# Mutations in a minibinder against a Bacillaceae oxidoreductase domain protein

The target was an FAD dependent oxidoreductase domain-containing protein from Bacillaceae.

Target sequence, possibly one domain of the protein: MYEWVIIGGGIHGCTVANFLVKSGKTVIDDIRLIDPHAEPMARWKRNTNRIGMEYLRSPVVHHIDIHPFSLQKYSTSGDSRDFYGYYKRPKLDLFNEHSDSVLRDFDIKKAWHQRIIKNGVKSSKTPAIKARLRKSCFIS

Starting binder sequence: MEFDENGEADITVIRLTDENGNVFRVIIPAGEYSPEEAKRVAFEALRVVRGEDIDESKYKVMFKEIVLELENQ

Co-folded model of the target and the binder:
């Protein structure tokens, strides 16, 4: 039985999977990502392509790898072509290529499970009251 | 989800513990699900992984929000 199951294979789920493996909390063979798409980050890539995004809104340190400068170090052309502005907002193509490289390196396809969660309709994508049960729960 | 300037990111872990003490962990983004929706998603994930119906009454359900830190051990 898999020890960890991650719901969704977008940026969030891929970031969590990469963290669990690279931090040593588990190995890729004990992780399962459940997503209806055949490939990681499919909705992100479709949506950003549809709106014609050229640069991300987030700075260069925000990406799926656990090392904060991983994306900046991945750039081979220097900063002027791959990034925009003071916060070095990455080009979309660079972000996607880096993401694909990170996912390939820890072998995410071993963990990929193309399925639809039967009751998986989210209540909202808009930030709302988070469902948190801190301190009343325990971690083993 | 992104790690913030302190190297932290929020998730919710739903732990399903069976009668024998075996633990099945389901991870969802923090704040996107009500507790009842999170419970439904966790059991559906268990059904998907095992390929069979699950008697939910035989499991203890535990919710935990966890902060993940970069360079944590």
């Amino acid at each position: 039985m898999y020890e960890w199951v991650i719901i969704g294979g977008g940026i969030h789920g891929c970031t969590v999977a990469n963290f669990l493996v690279k931090s040593g909390k588990t190995v890729i063979d004990d992780i399962r990502l459940i997503d209806p798409h055949a490939e990681p980050m499919a909705r992100w890539k479709r949506n950003t392509n549809r709106i014609g995004m050229e640069y991300l809104r987030s700075p260069v340190v925000h990406h799926i790898d656990i090392h904060p400068f991983s994306l900046q170090k991945y750039s081979t052309s220097g900063d002027s072509r791959d990034f925009y502005g003071y916060y070095k907002r990455p080009k979309l193509d660079l972000f996607n290529e880096h993401s694909d490289s990170v996912l390939r390196d820890f072998d995410i396809k071993k963990a990929w499970h193309q399925r639809i969660i039967k009751n998986g309709v989210k209540s909202s994508k808009t930030p709302a009251i988070k469902a948190r049960l801190r301190k009343s729960c325990f971690i083993s | 989800m992104e790690f913030d300037e302190n190297g932290e990111a929020d998730i919710t872990v739903i732990r399903l513990t069976d009668e024998n003490g075996n633990v099945f962990r389901v991870i969802i983004p923090a704040g996107e699900y009500s507790p009842e929706e999170a419970k439904r998603v966790a059991f559906e994930a268990l059904r998907v992984v095992r390929g069979e119906d699950i008697d939910e009454s035989k499991y203890k359900v535990m919710f935990k929000e966890i902060v993940l830190e970069l360079e944590n051990q």

All structures and binding effects described here were computed, and none was measured by experiment.

(1) The binder mutations I27->M and V48->A together greatly weakened predicted binding. In the starting binder, I27 on the second strand paired its backbone with target V5 and I7 and rested against target W4, I6 and V16. V48, on the helix, met target I34, H113 and R115. The mutant could not be placed reliably on the target. A more flexible side chain at one hydrophobic site and a smaller one at the other may each have loosened the fit. The starting design remained the running best.

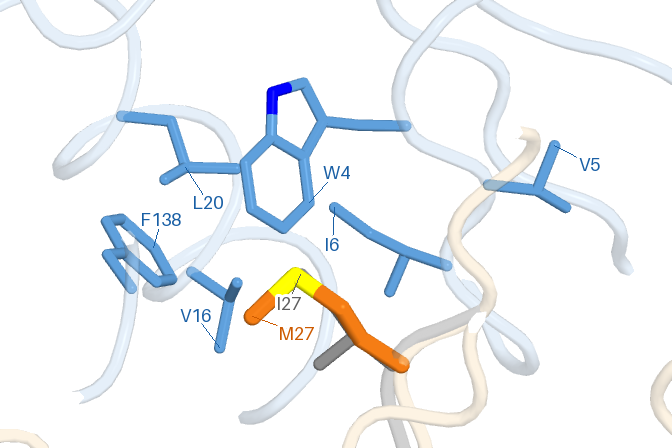
I27->M, with the old side chain gray, the new one orange, and target W4, V5, I6, V16, L20 and F138 blue. In every panel, a dashed line is a polar contact in that particular model; some don't hold up in repeat predictions, and the text doesn't count them.

(2) With E32->K in place, predicted binding stayed about level. This loop glutamate had only grazed target K122, S123 and S124, and the lysine found no lasting partner. Charge seemed to matter little at so loosely engaged a site, and the mutation was not kept.

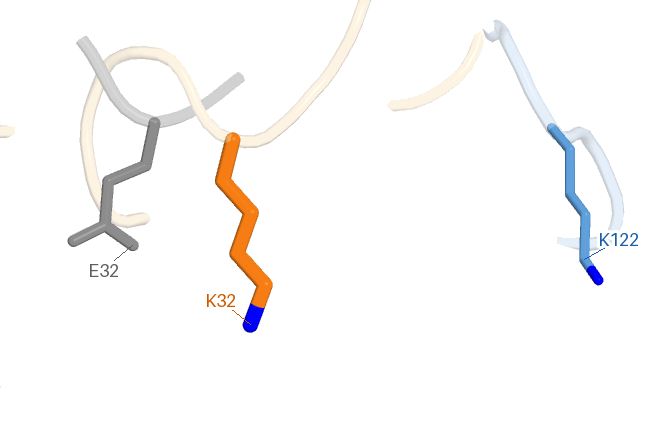
E32->K beside target K122.

(3) When the binder took on F63->L and E69->R, the result was an improvement in predicted binding. Both lay on the third strand. Position 63 had no steady contact before or after, while position 69, which had brushed target F19, now brushed F138 too. The binder shifted, but these faint contacts did not explain the gain. The double mutant became the running best.

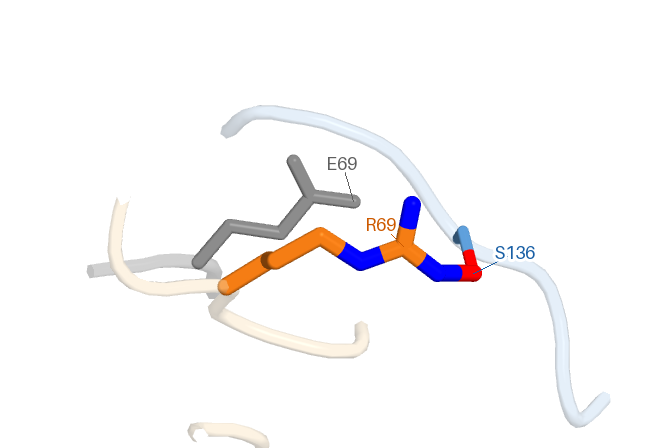
E69->R beside target S136.

(4) Where E2->T, D10->N, R25->I and A45->L were made, modelled affinity dropped steeply. Binder position 2 lost target H62, and position 10 its slight touch on target R134. Position 25 gave up a salt bridge to target E3 while gaining contact with Y2. The binder's small A45 had sat near target V5, I7, I34 and I117, whereas the leucine met L20 in a different binding arrangement. Crowding under the helix was one possible cause among several. All four mutations were discarded.

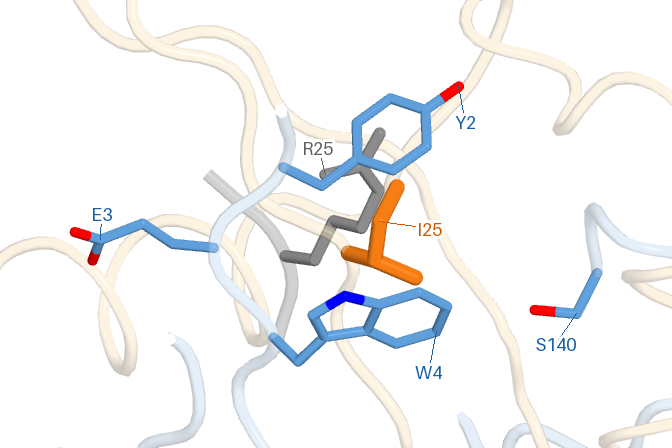
R25->I with target Y2, E3, W4 and S140.

(5) F3->W improved predicted binding. In the binder's N-terminal loop, phenylalanine had lain against target T15 and F19, and the larger indole lay against H62 instead. As the binder shifted, its D10 gained a backbone hydrogen bond to target H12 and its I11 reached target V16. The benefit may therefore have come from this reseating as well as from the ring itself. W3 was carried forward.

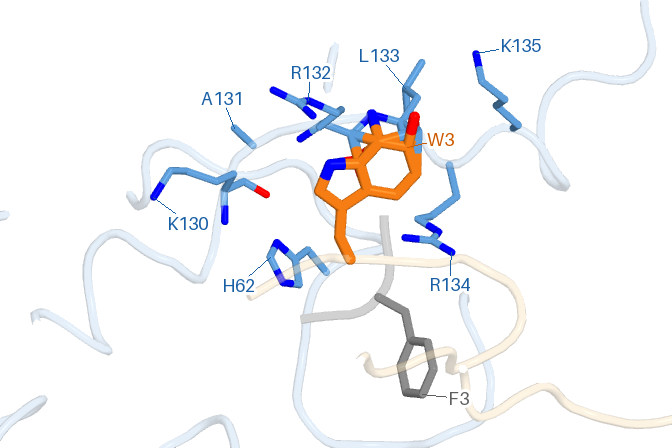
F3->W with target H62 and K130 through K135.

(6) With W3->F and E44->D in place, computed binding fell. The restored phenylalanine returned from target H62 to T15 and F19, and the new contacts of binder D10 and I11 disappeared. On the helix, the shorter aspartate still touched target I117 and added a hydrogen bond to N119. The previous mutant suggested that losing tryptophan contributed, although a cost from aspartate could not be excluded. The running best stood.

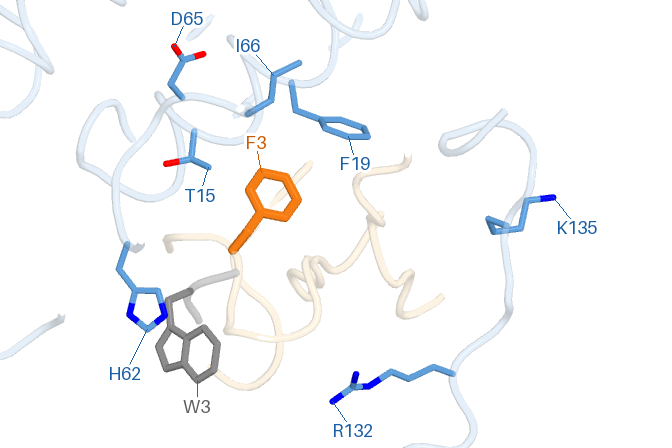
W3->F with target T15, F19, H62, D65 and I66.

(7) Introducing R25->E, I27->Y, E32->V and R69->E brought a large loss of predicted binding. Binder E25 no longer lay against target W4 and placed a negative charge near target E3. The bulky Y27 kept the isoleucine's contacts and extended to target L20. V32 formed a backbone hydrogen bond to target S123, and position 69 still only skimmed target F19. Repulsion or crowding may have outweighed the added backbone pairing at binder V23. None of the four was retained.

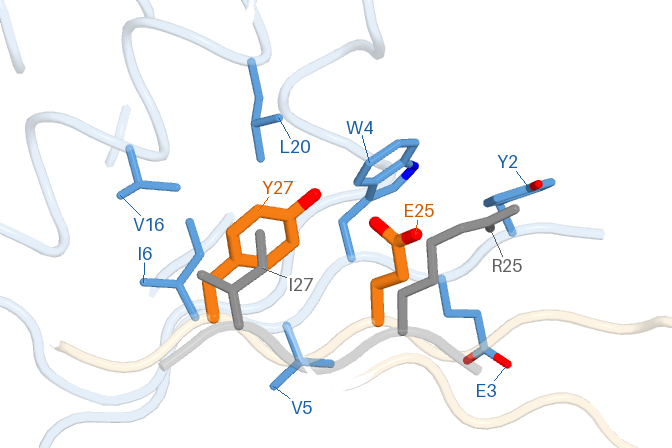
I27->Y and R25->E with target Y2 through I6, V16 and L20.

(8) Where I27->V was made, predicted affinity was essentially preserved. Valine, one carbon smaller, kept the backbone bonds to target V5 and I7 and the contacts with W4 and I6, but fell short of V16. Both side chains are β-branched and well suited to a strand, which probably made the exchange tolerable. The running best kept isoleucine.

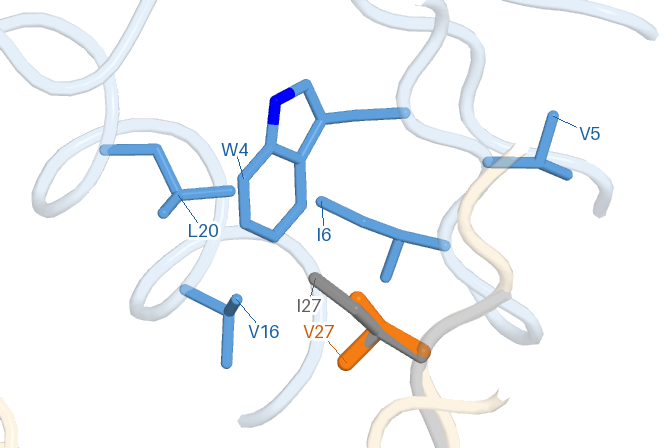
I27->V with target W4, V5, I6, V16 and L20.

(9) E44->R weakened modelled binding. The arginine stayed against target I117 and added a hydrogen bond to the backbone of K118. However, the binder moved, and although it gained contacts elsewhere, its D10 lost target H12 and its L70 lost target I66. A positive charge near target K118 may also have been unfavorable. The mutation was set aside.

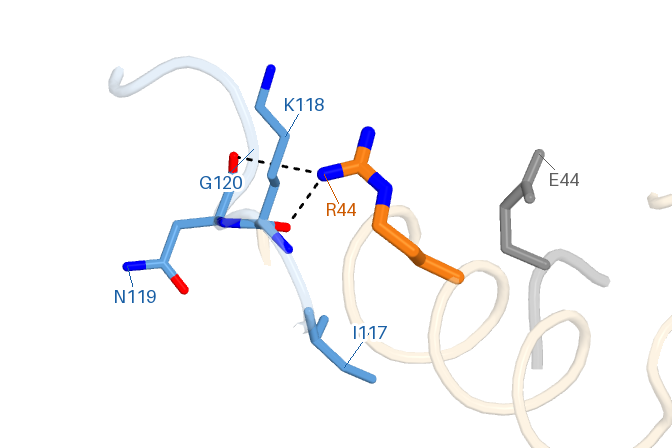
E44->R with target I117, K118, N119 and G120.

(10) With R25->H and R69->Q in place, predicted binding declined. Histidine retained target W4 and V5 and added contact with Y2 and backbone pairing with E3. Glutamine, like arginine, scarcely reached target F19. The binder's links from D10 to target H12 and from I11 to target V16 were lost, possibly offsetting the local gains. Neither mutation was kept.

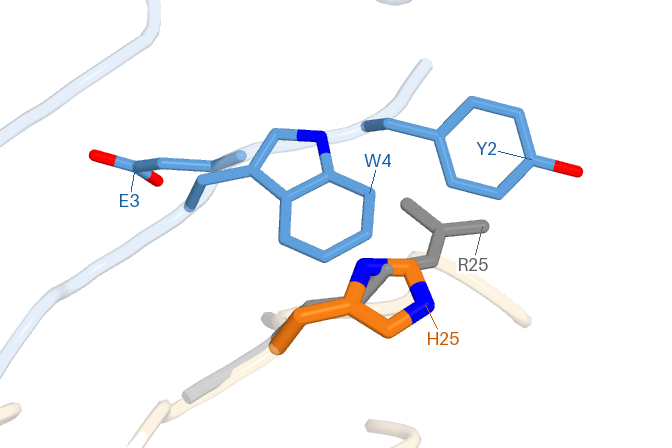
R25->H with target Y2, E3 and W4, the earlier binder superimposed on the new arrangement.

(11) When the binder took on R69->I, there was little change in predicted binding. Isoleucine lightly touched target F19, as arginine had, and also I66. Contacts elsewhere were traded as the binder shifted. The positive charge at this third-strand position thus appeared dispensable, but the running best retained R69.

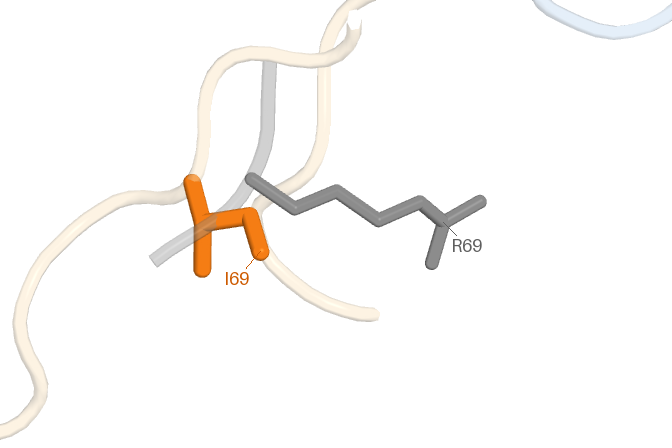
R69->I, the earlier binder superimposed on the new arrangement, with no target residue near enough to draw.

(12) Where R25->K was made, computed affinity slipped. Lysine preserved the charge, the contact with target W4 and the backbone bond to V5, and it also paired with target E3. Binder D10 and I11 again lost their holds on target H12 and V16, although binder E2 and W3 gained contacts. Positive charge alone apparently could not reproduce arginine's contribution, and the local contacts did not show why. Lysine was not adopted.

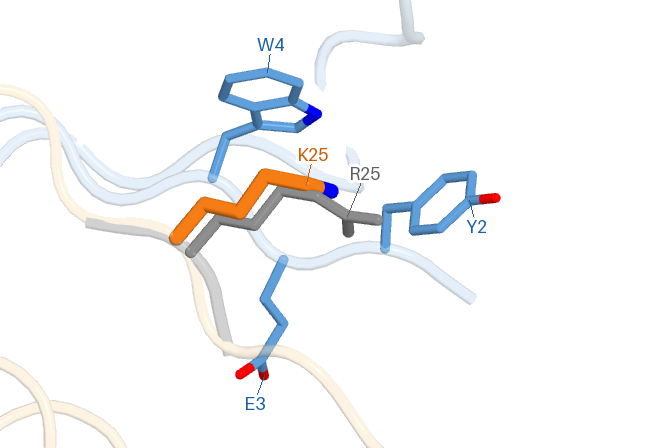
R25->K with target Y2, E3 and W4.

(13) R25->L, I27->V, I28->L and E65->I together improved predicted binding. Binder L25 lay against target Y2 and W4, aromatic neighbors suited to a hydrophobic side chain, and paired with target E3 and V5. Binder V23 extended this pairing to target M1 and E3. V27 kept the isoleucine's partners, loop residue 28 exchanged contact with target I7 for a backbone hydrogen bond to H12, and position 65 remained without a steady partner. No single mutation could be credited, particularly as isoleucine and histidine at position 25 had made the same contacts in poorer mutants. All four entered the running best.

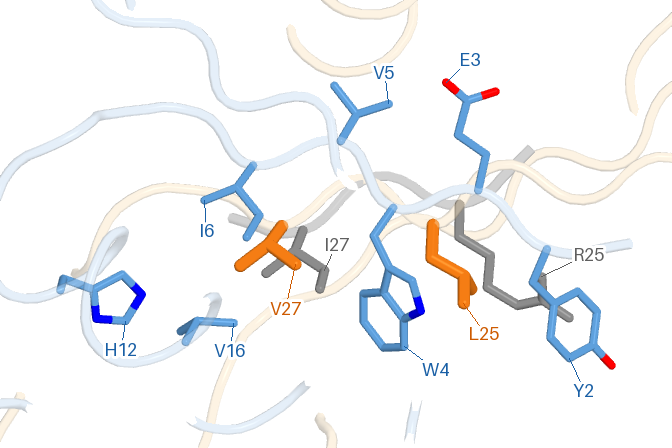
I27->V and R25->L with target Y2 through I6, H12 and V16.

(14) With Y33->T in place, modelled binding held roughly steady. The binder's loop tyrosine had covered target V121, K122 and S123, while the smaller threonine merely brushed target A128 and I129. Binder E37 moved its hydrogen bond from the backbone of target K122 to that of G120, and binder D10 gained a salt bridge with target R134. These adjustments may have compensated for the missing ring. Y33 stayed.

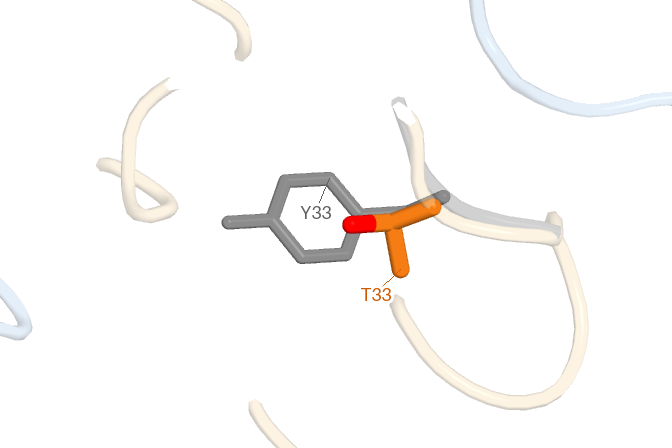
Y33->T, the earlier binder superimposed on the new arrangement, with no target residue near enough to draw.

(15) Introducing Q73->W produced no appreciable change in predicted binding. Neither residue at the binder's C-terminus held a steady contact, so the added aromatic surface presumably went unused. The running best was unchanged.

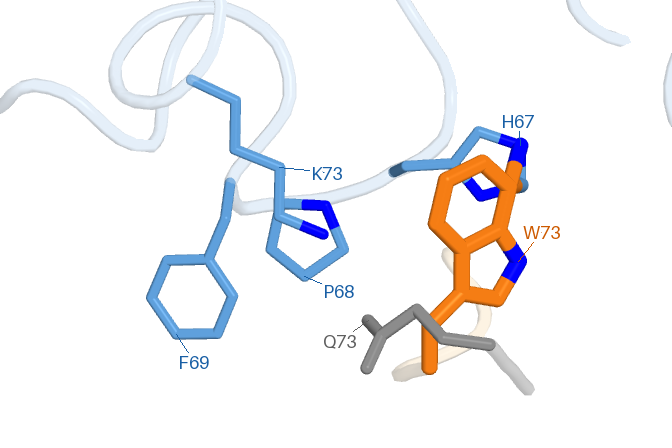
Q73->W with target H67, P68, F69 and K73.

(16) Where V26->I was made, expected affinity was about the same. Both side chains on the binder's second strand rested against target V5 and I7. The extra carbon was accommodated but reached no new partner, and valine was retained.

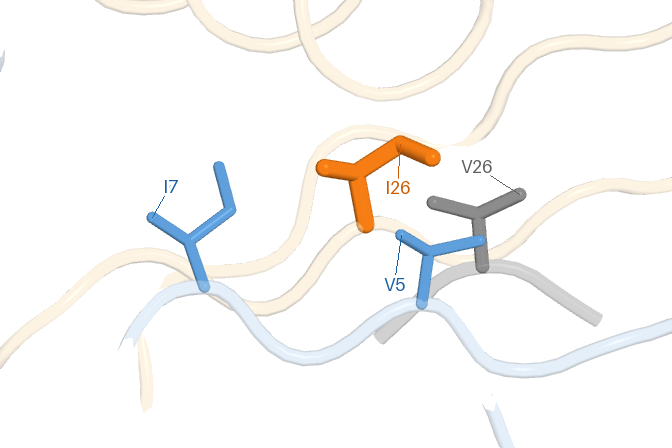
V26->I with target V5 and I7.

(17) A9->M strengthened predicted binding. Alanine on the binder's first strand had made no lasting contact, whereas the long, flexible methionine reached T15 on a target helix. Binder M1 moved from target T15 to H62, and binder E2 gained contact with target I11 and a hydrogen bond to H12, while binder L28 lost its bond to that histidine. Better coverage of the target helix plausibly accounted for the gain, and M9 was kept.

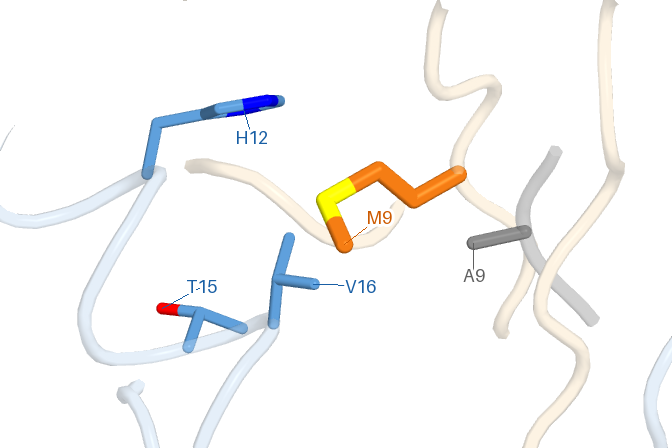
A9->M with target H12, T15 and V16.

This last mutant was the best overall, with far better predicted binding than the start and a confidently modelled interface. It carried F3->W, A9->M, R25->L, I27->V, I28->L, F63->L, E65->I and E69->R.

Final binder sequence: MEWDENGEMDITVIRLTDENGNVFLVVLPAGEYSPEEAKRVAFEALRVVRGEDIDESKYKVMLKIIVLRLENQ

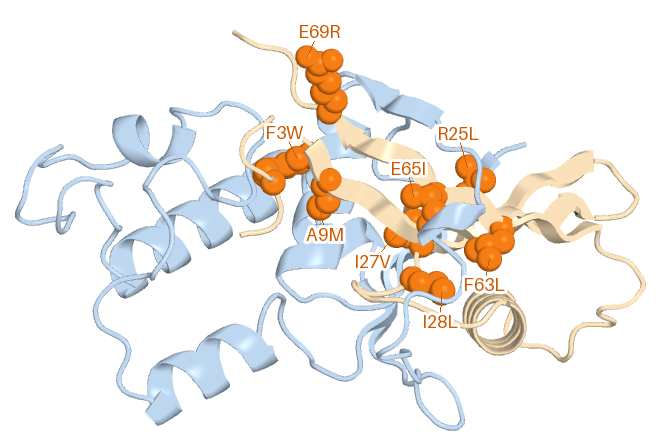
The final complex, with the target pale blue, the binder pale orange and side chains that differ from the start as orange spheres.

The predictions favored a binder that paired with two target strands. In the final model, binder V23, L25 and V27 bonded to the backbone between target M1 and I7, while binder V67, R69 and E71 followed target S136 to S140. Medium-sized aliphatic side chains suited the first pairing: valine or isoleucine at 26 and 27, and leucine at 25, though leucine was tested only in combination. The binder's helix added V41, A45, V48 and V49 against a hydrophobic surface including target V5, I7, I34 and V121. The clearest individual gains came from larger hydrophobic residues, tryptophan at 3 and methionine at 9, both of which ended up against target T15.

The predictions disfavored lysine at binder position 25 and arginine at 44. Methionine or tyrosine at 27, glutamate or isoleucine at 25, leucine at 45 and alanine at 48 were also suspect, although each appeared only within a much poorer multiple mutant. Single changes at 32, 33, 69 and 73 made little difference, and an added hydrogen bond did not by itself ensure better predicted binding.